Researcher: How does a helical binder grip a site where exposed hydrocarbon lies among polar side chains and a glycine-rich loop? The target is a bacterial dinitrogenase iron-molybdenum cofactor biosynthesis protein, and the binder has 92 residues.

Target: MIVAIATTGDSLNSACDPRFGRAENFLLIDSETDNIIDTIKNPNVSAGGGAGINTSQMLANRGVNVVIAGAVGPNSFGVLREANIAMYSSAGFSTVKEAYEAFKSGKLQQITNPGGAGRFH

Starting binder: GLEDALRLLEELRRAYEELKREIREAGLKGKYRDELERAARDFEREYDRKMREIEREGRATQEKLDDVEAAYVILKLAFERIQRELERAKRQ

Predicted complex (target, then binder):
Amino acid sequence: MIVAIATTGDSLNSACDPRFGRAENFLLIDSETDNIIDTIKNPNVSAGGGAGINTSQMLANRGVNVVIAGAVGPNSFGVLREANIAMYSSAGFSTVKEAYEAFKSGKLQQITNPGGAGRFH
Amino acid sequence: GLEDALRLLEELRRAYEELKREIREAGLKGKYRDELERAARDFEREYDRKMREIEREGRATQEKLDDVEAAYVILKLAFERIQRELERAKRQ
Repeated sequence: MIVAIATTGDSLNSACDPRFGRAENFLLIDSETDNIIDTIKNPNVSAGGGAGINTSQMLANRGVNVVIAGAVGPNSFGVLREANIAMYSSAGFSTVKEAYEAFKSGKLQQITNPGGAGRFH
Repeated sequence: GLEDALRLLEELRRAYEELKREIREAGLKGKYRDELERAARDFEREYDRKMREIEREGRATQEKLDDVEAAYVILKLAFERIQRELERAKRQ
């Protein structure tokens, strides 16, 4: 599987980025080999609107199967789910390596619904 | 803008009507036909649901635009899946 991890850098020791749509980079790892395949500099980091949708589409087009990131908004969640991309939270983990190892050991919390109760009533 | 995004959704709906005709005209049988017809009904329900949400009153213009863009991406992915399944079924 191709695992994309939101990060502020380009290595396993880089910090996780708590954002999804405006995350600085995504580090792509092949979960069968544990090798880094690529680092994607996110073109959507300063987008005026639609960053989450655009980022979701970008990852889907790249063949990503799993996303590890922070909060995922309702529209991003819908796109990722339709694209069959599983979503996990990096909350509580500082580095890409820590989040990735937690994913491999089944310790990351899966995101199964969009974040935040009480959005627009 | 919002008008451009809505136009894309309408174009996708029209392309879907062509795809629906292709499914009927392919002469498929059994499980392939049933699965494709189910997928087509699901597309129509999701399209209608998204349009109702987009047209709901009291919504900010930027919120509507975000929802229309998301709807387009989601429905386009579903449309492309149906196209691939039809092509696969035709080879059976």

Modeller: All structures and binding outcomes here are computed, and none has been checked by experiment. The binder starts by using its third helix. D67 hydrogen-bonds to target N75, A70 lies against target I53 and N75, and V73 against target Q57 and V79. I74 covers target G78, V79 and E82, while L77 touches that glutamate and R81 forms a salt bridge with it.

Researcher: With that as the reference, what does E69L do in the first trial?

Modeller: Predicted binding is about the same, so it is not kept. Glutamate and leucine alike only graze target I53.

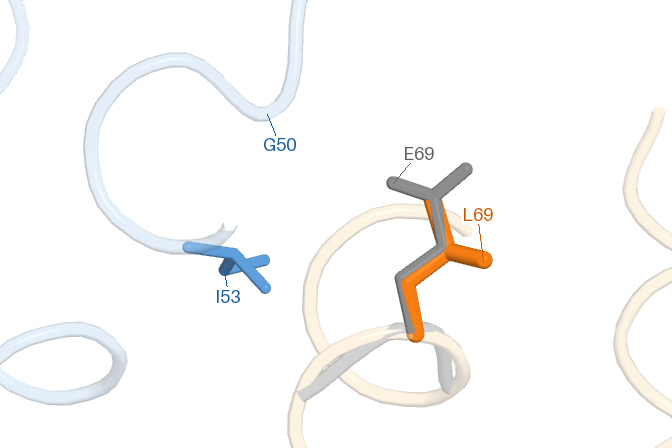
Binder E69L near target G50 and I53, with the old side chain gray, the new one orange and target residues blue. Throughout, dashed lines are the polar contacts of just the one model drawn; the text follows the consensus of the predictions, so the two can differ.

Researcher: And E46R/L77Y?

Modeller: This is expected to be a stronger binder, and becomes the reference. On helix 2, E46 had no lasting target contact, whereas arginine forms a salt bridge with target E82. Tyrosine keeps leucine's contact with E82 and adds target A83. Either the charge pairing or the wider coverage could help.

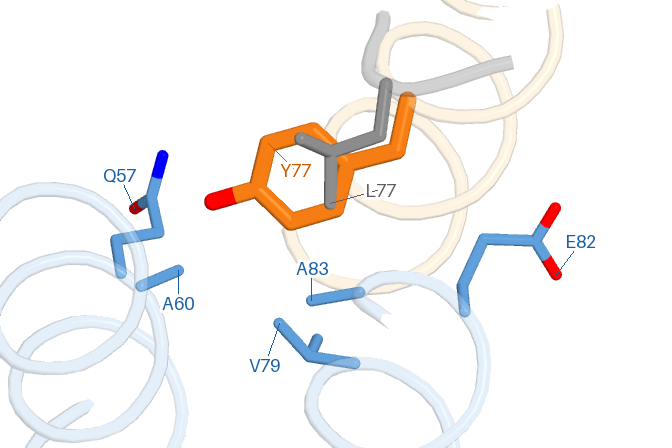
L77Y beside target Q57, A60, V79, E82 and A83.

Researcher: What about R46A/A70Y?

Modeller: A far weaker binder is expected, with no reliable placement on the target. Alanine cannot form the salt bridge to target E82, and tyrosine may be too bulky where A70 meets target I53 and N75. The two effects cannot be separated.

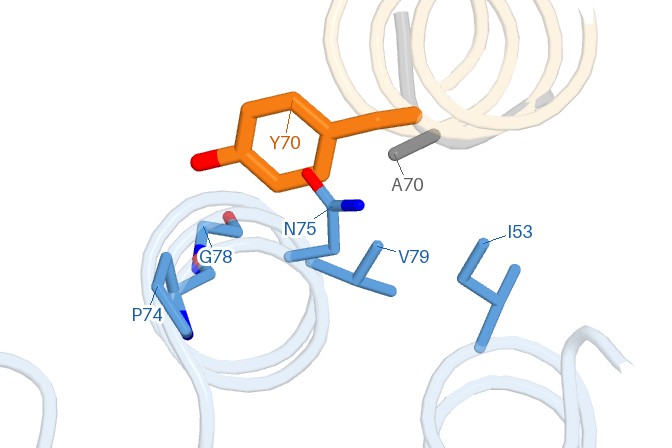
A70Y laid onto the earlier pose, near target I53, N75 and V79.

Researcher: How does R46Q/E69K/Y77E fare?

Modeller: It is expected to bind far more weakly, and its position is uncertain. Target E82 would lose an arginine partner and face a like charge at binder position 77, a plausible conflict. Lysine also leaves a charge near the nonpolar target I53.

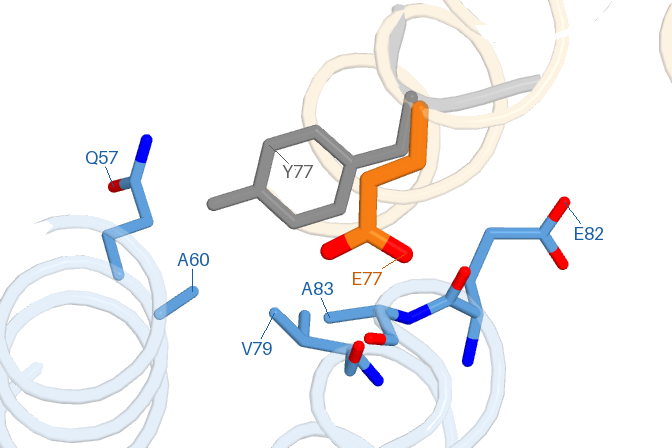
Y77E laid onto the earlier pose, near target V79, E82 and A83.

Researcher: What does E69L do on the reference carrying R46 and Y77?

Modeller: Here it is expected to give a stronger binder, and is kept. Leucine suits target I53 chemically, but both residues again only brush it. The contacts do not explain why this background responds differently.

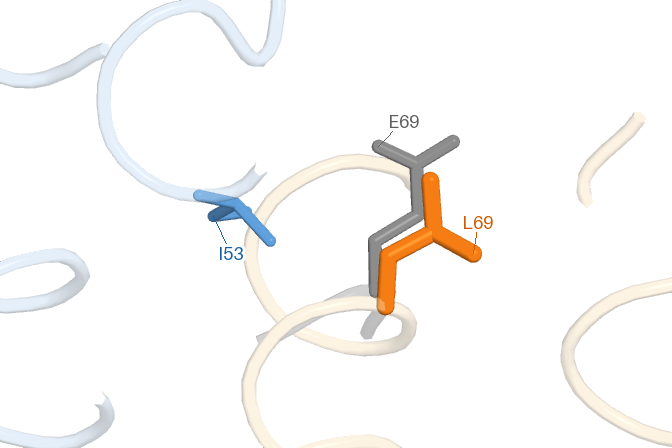
E69L beside target I53.

Researcher: And R46Y/D67Y?

Modeller: The prediction is a far weaker binder, without a dependable pose. The tyrosines replace the residues that gave a salt bridge to target E82 and a hydrogen bond to target N75. Lost charge pairing or added bulk could be responsible.

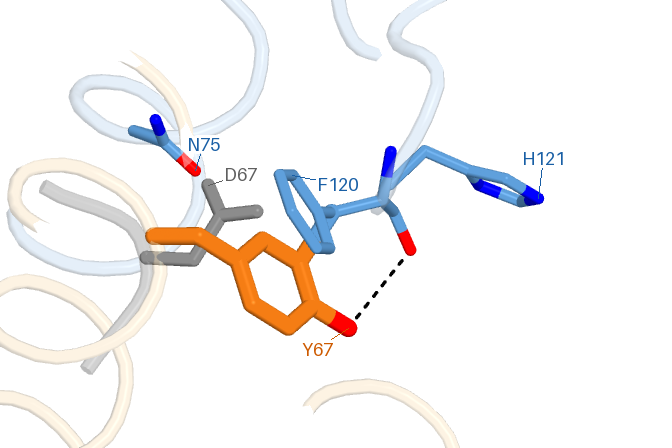
D67Y with target N75, F120 and H121.

Researcher: What comes of E53D/D66E?

Modeller: The pair is expected to make a stronger binder and is carried forward. D66 only skimmed target G49, G50, I53 and N75. Glutamate, one carbon longer, rests against both glycines and hydrogen-bonds to the G50 backbone, which no side chain shields. That reach may help, since binder position 53 has no lasting contact either way.

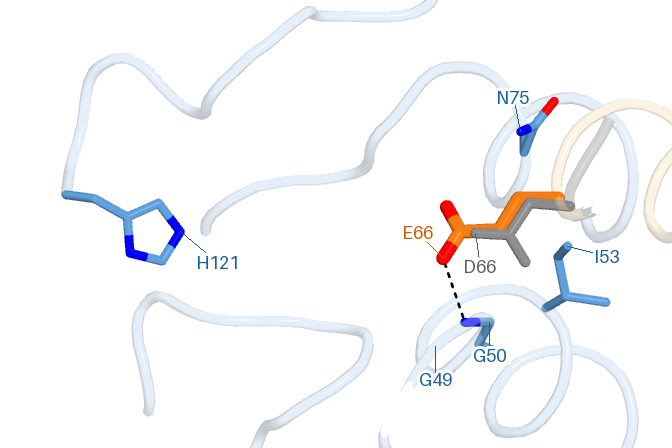
D66E near target G49, G50, I53 and N75.

Researcher: Next, L65G/Y77I?

Modeller: A stronger binder is expected, and both substitutions join the reference. Isoleucine touches target E82 and A83 as tyrosine did, and binder position 65 stays off the interface. Binder L69 and V73 now sit against target I53, suggesting that the helix settles differently, though either substitution could cause this.

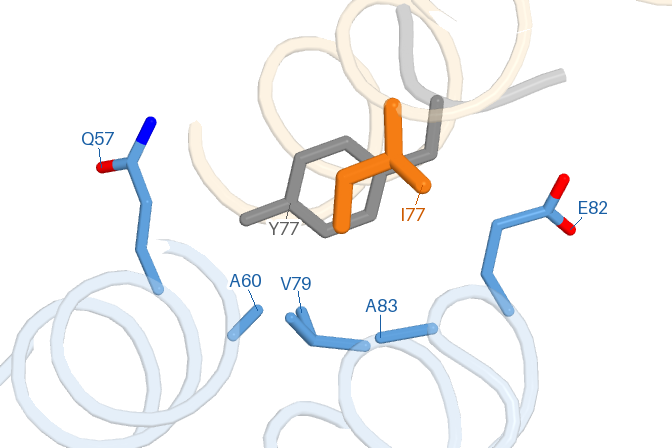
Y77I beside target Q57, A60, V79, E82 and A83.

Researcher: What happens with L69N/I74M?

Modeller: That variant is expected to be a weaker binder. Asparagine hardly reaches target I53, where leucine made a nonpolar contact. Methionine retains isoleucine's contacts with target G78, V79 and E82. The loss at I53 is the visible explanation, but methionine's flexibility might also cost something.

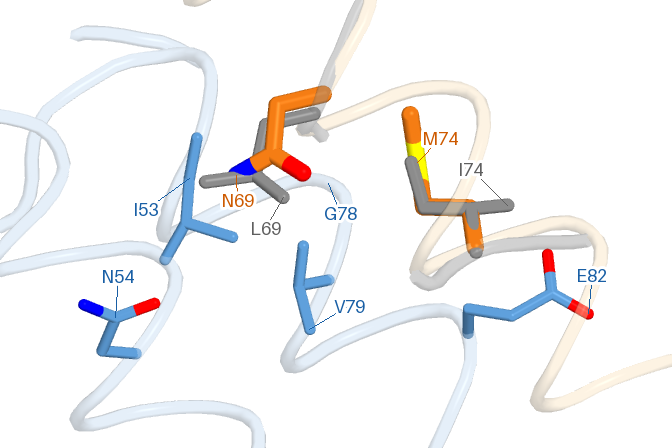
I74M and L69N near target I53, G78, V79 and E82.

Researcher: And Y16A/A39L/D53E?

Modeller: Expected binding is essentially unchanged, and the reference stays. None of these binder positions holds a target contact before or after. Since this restores binder E53, it hints that D66E mattered more in the earlier pair.

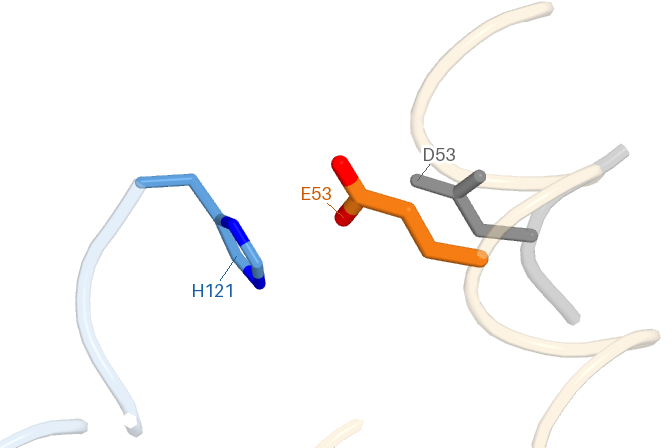
D53E with target H121.

Researcher: How about R46K/A78L/R81K?

Modeller: This is expected to be a far weaker binder. K81 preserves arginine's salt bridge and backbone hydrogen bond to target E82, and binder position 78 only grazes that residue before and after. K46, however, loses its salt bridge and scarcely reaches E82. Arginine's length and broad charged group may matter there, beyond charge alone.

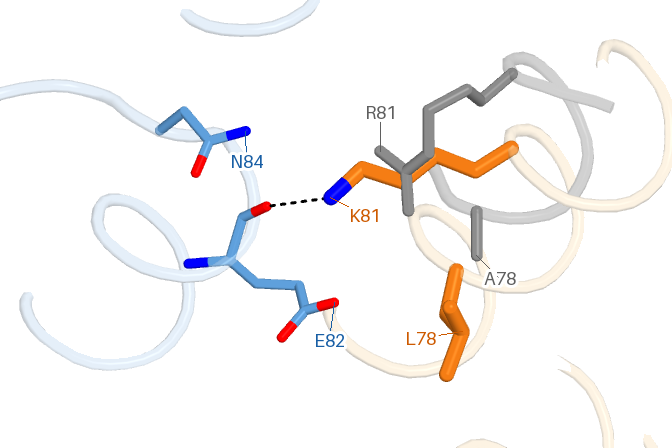
R81K and A78L beside target E82 and N84.

Researcher: What does K50R do?

Modeller: It leaves predicted binding much as it was and is not adopted. Neither side chain engages the target consistently from this helix 2 position.

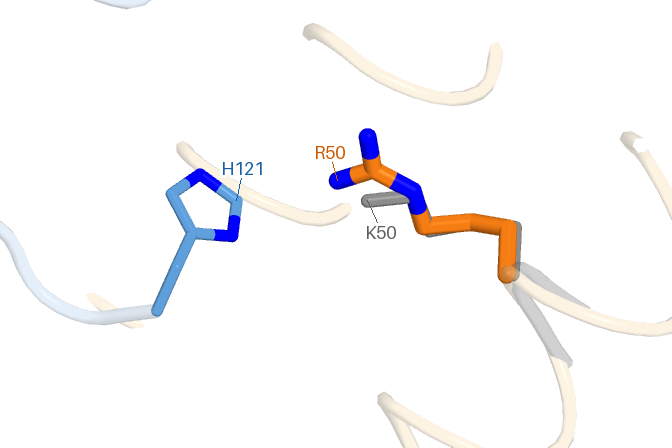
K50R with target H121.

Researcher: And E66K/I77R?

Modeller: Expect a far weaker binder, for which no trustworthy pose emerges. Lysine cannot accept glutamate's hydrogen bond from the target G50 backbone. Arginine might pair with target E82, but it replaces a compact nonpolar contact with E82 and A83 and may fit poorly.

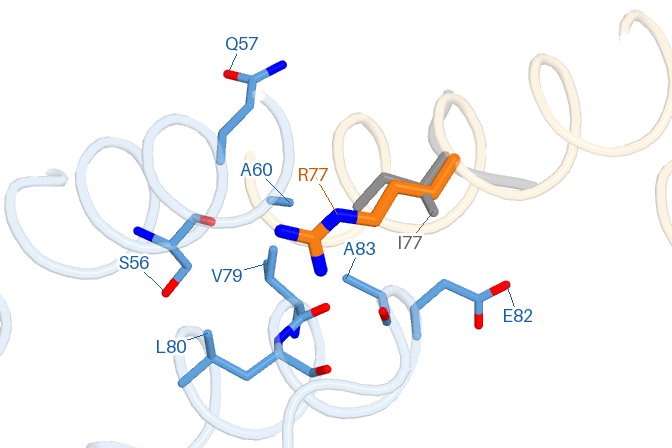
I77R laid onto the earlier pose, near target Q57, V79, E82 and A83.

Researcher: What about I74L/K76S?

Modeller: A weaker binder is predicted. Leucine keeps target G78 and E82 but loses V79, while serine gives up lysine's faint touch on target Q57. Isoleucine's branching near the backbone may fit this patch better, although the trial does not isolate it.

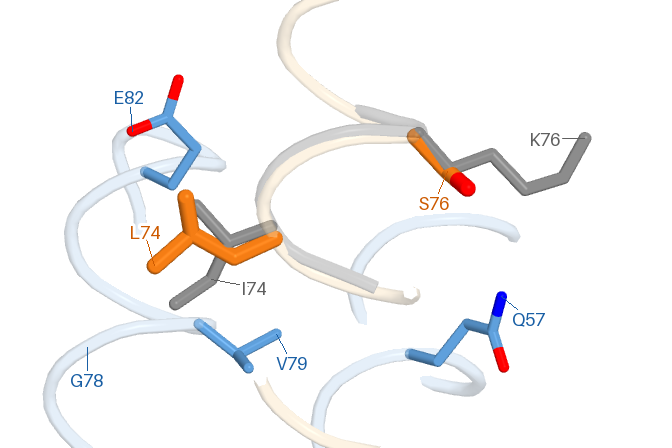
I74L and K76S near target Q57, G78, V79 and E82.

Researcher: And L69F/I74K/I77W?

Modeller: The design is expected to bind far more weakly, and has no convincing placement. Aromatic rings replace the smaller side chains against target I53 and A83, and lysine brings charge to target G78 and V79. Crowding or charge burial could each contribute.

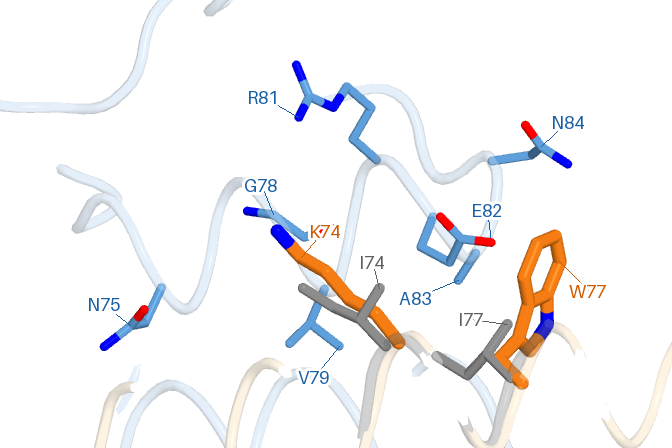
I77W and I74K laid onto the earlier pose, near target G78, V79, E82 and A83.

Researcher: What is the effect of E66Q/D67K?

Modeller: Predicted binding is comparable, so the reference stands. Glutamine stays against target G50 without the hydrogen bond, and lysine only brushes target N75, losing aspartate's bond. Neither bond appears essential, so reaching the loop may be what counts at binder position 66.

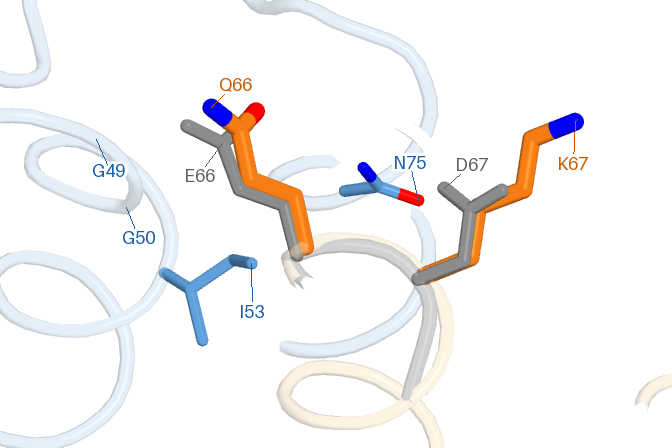
E66Q and D67K near target G49, G50, I53 and N75.

Researcher: And D4E/E63K/V68A?

Modeller: This is expected to be a stronger binder, and all three are kept. None has a lasting target contact before or after, so contacts leave the gain unexplained. Overall charge or helix stability might play a part.

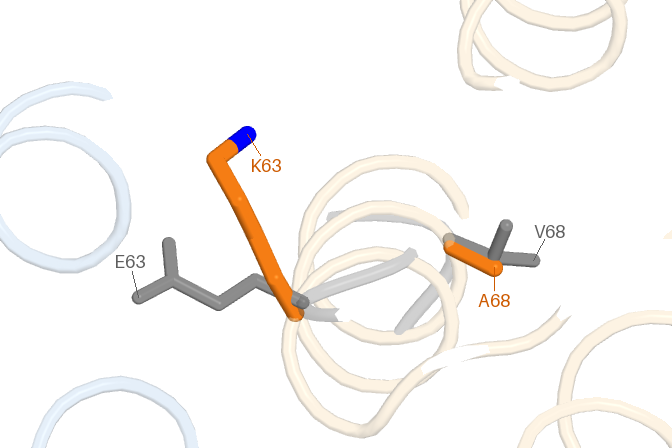
E63K and V68A, with no target residue close enough to draw.

Researcher: Which design comes out best overall?

Modeller: That last one, carrying D4E/E46R/E53D/E63K/L65G/D66E/V68A/E69L/L77I. It is expected to be a far stronger binder than the start, and its interface is modelled with confidence.

Final binder: GLEEALRLLEELRRAYEELKREIREAGLKGKYRDELERAARDFERRYDRKMRDIEREGRATQKKGEDALAAYVILKIAFERIQRELERAKRQ

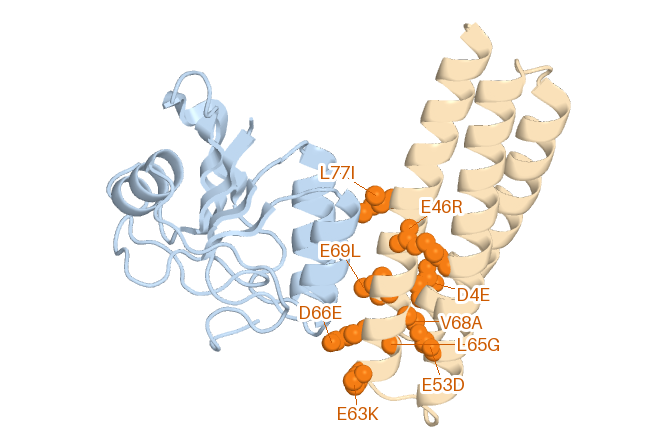
The final complex, with the target pale blue, the binder pale orange and side chains that differ from the start as orange spheres.

Researcher: So what does this target want from a binder?

Modeller: The predictions favor a compact nonpolar face on helix 3. Binder L69, A70 and V73 gather around target I53, I74 covers target G78 and V79, and I77 meets target E82 and A83. Beside that face, they favor arginines at binder positions 46 and 81, both paired with target E82. Every replacement of R46 came in a design predicted to be far weaker, though always with other substitutions. At the other end, binder E66 reaches the target G50 backbone and D67 reaches target N75, but these hydrogen bonds look more negotiable.

The predictions argue against bulk at binder position 70, charge at 74 or 77, a short polar residue at 69, and even similar-sized replacements for I74. Those cautions all come from combined substitutions, so they are less certain for any single position.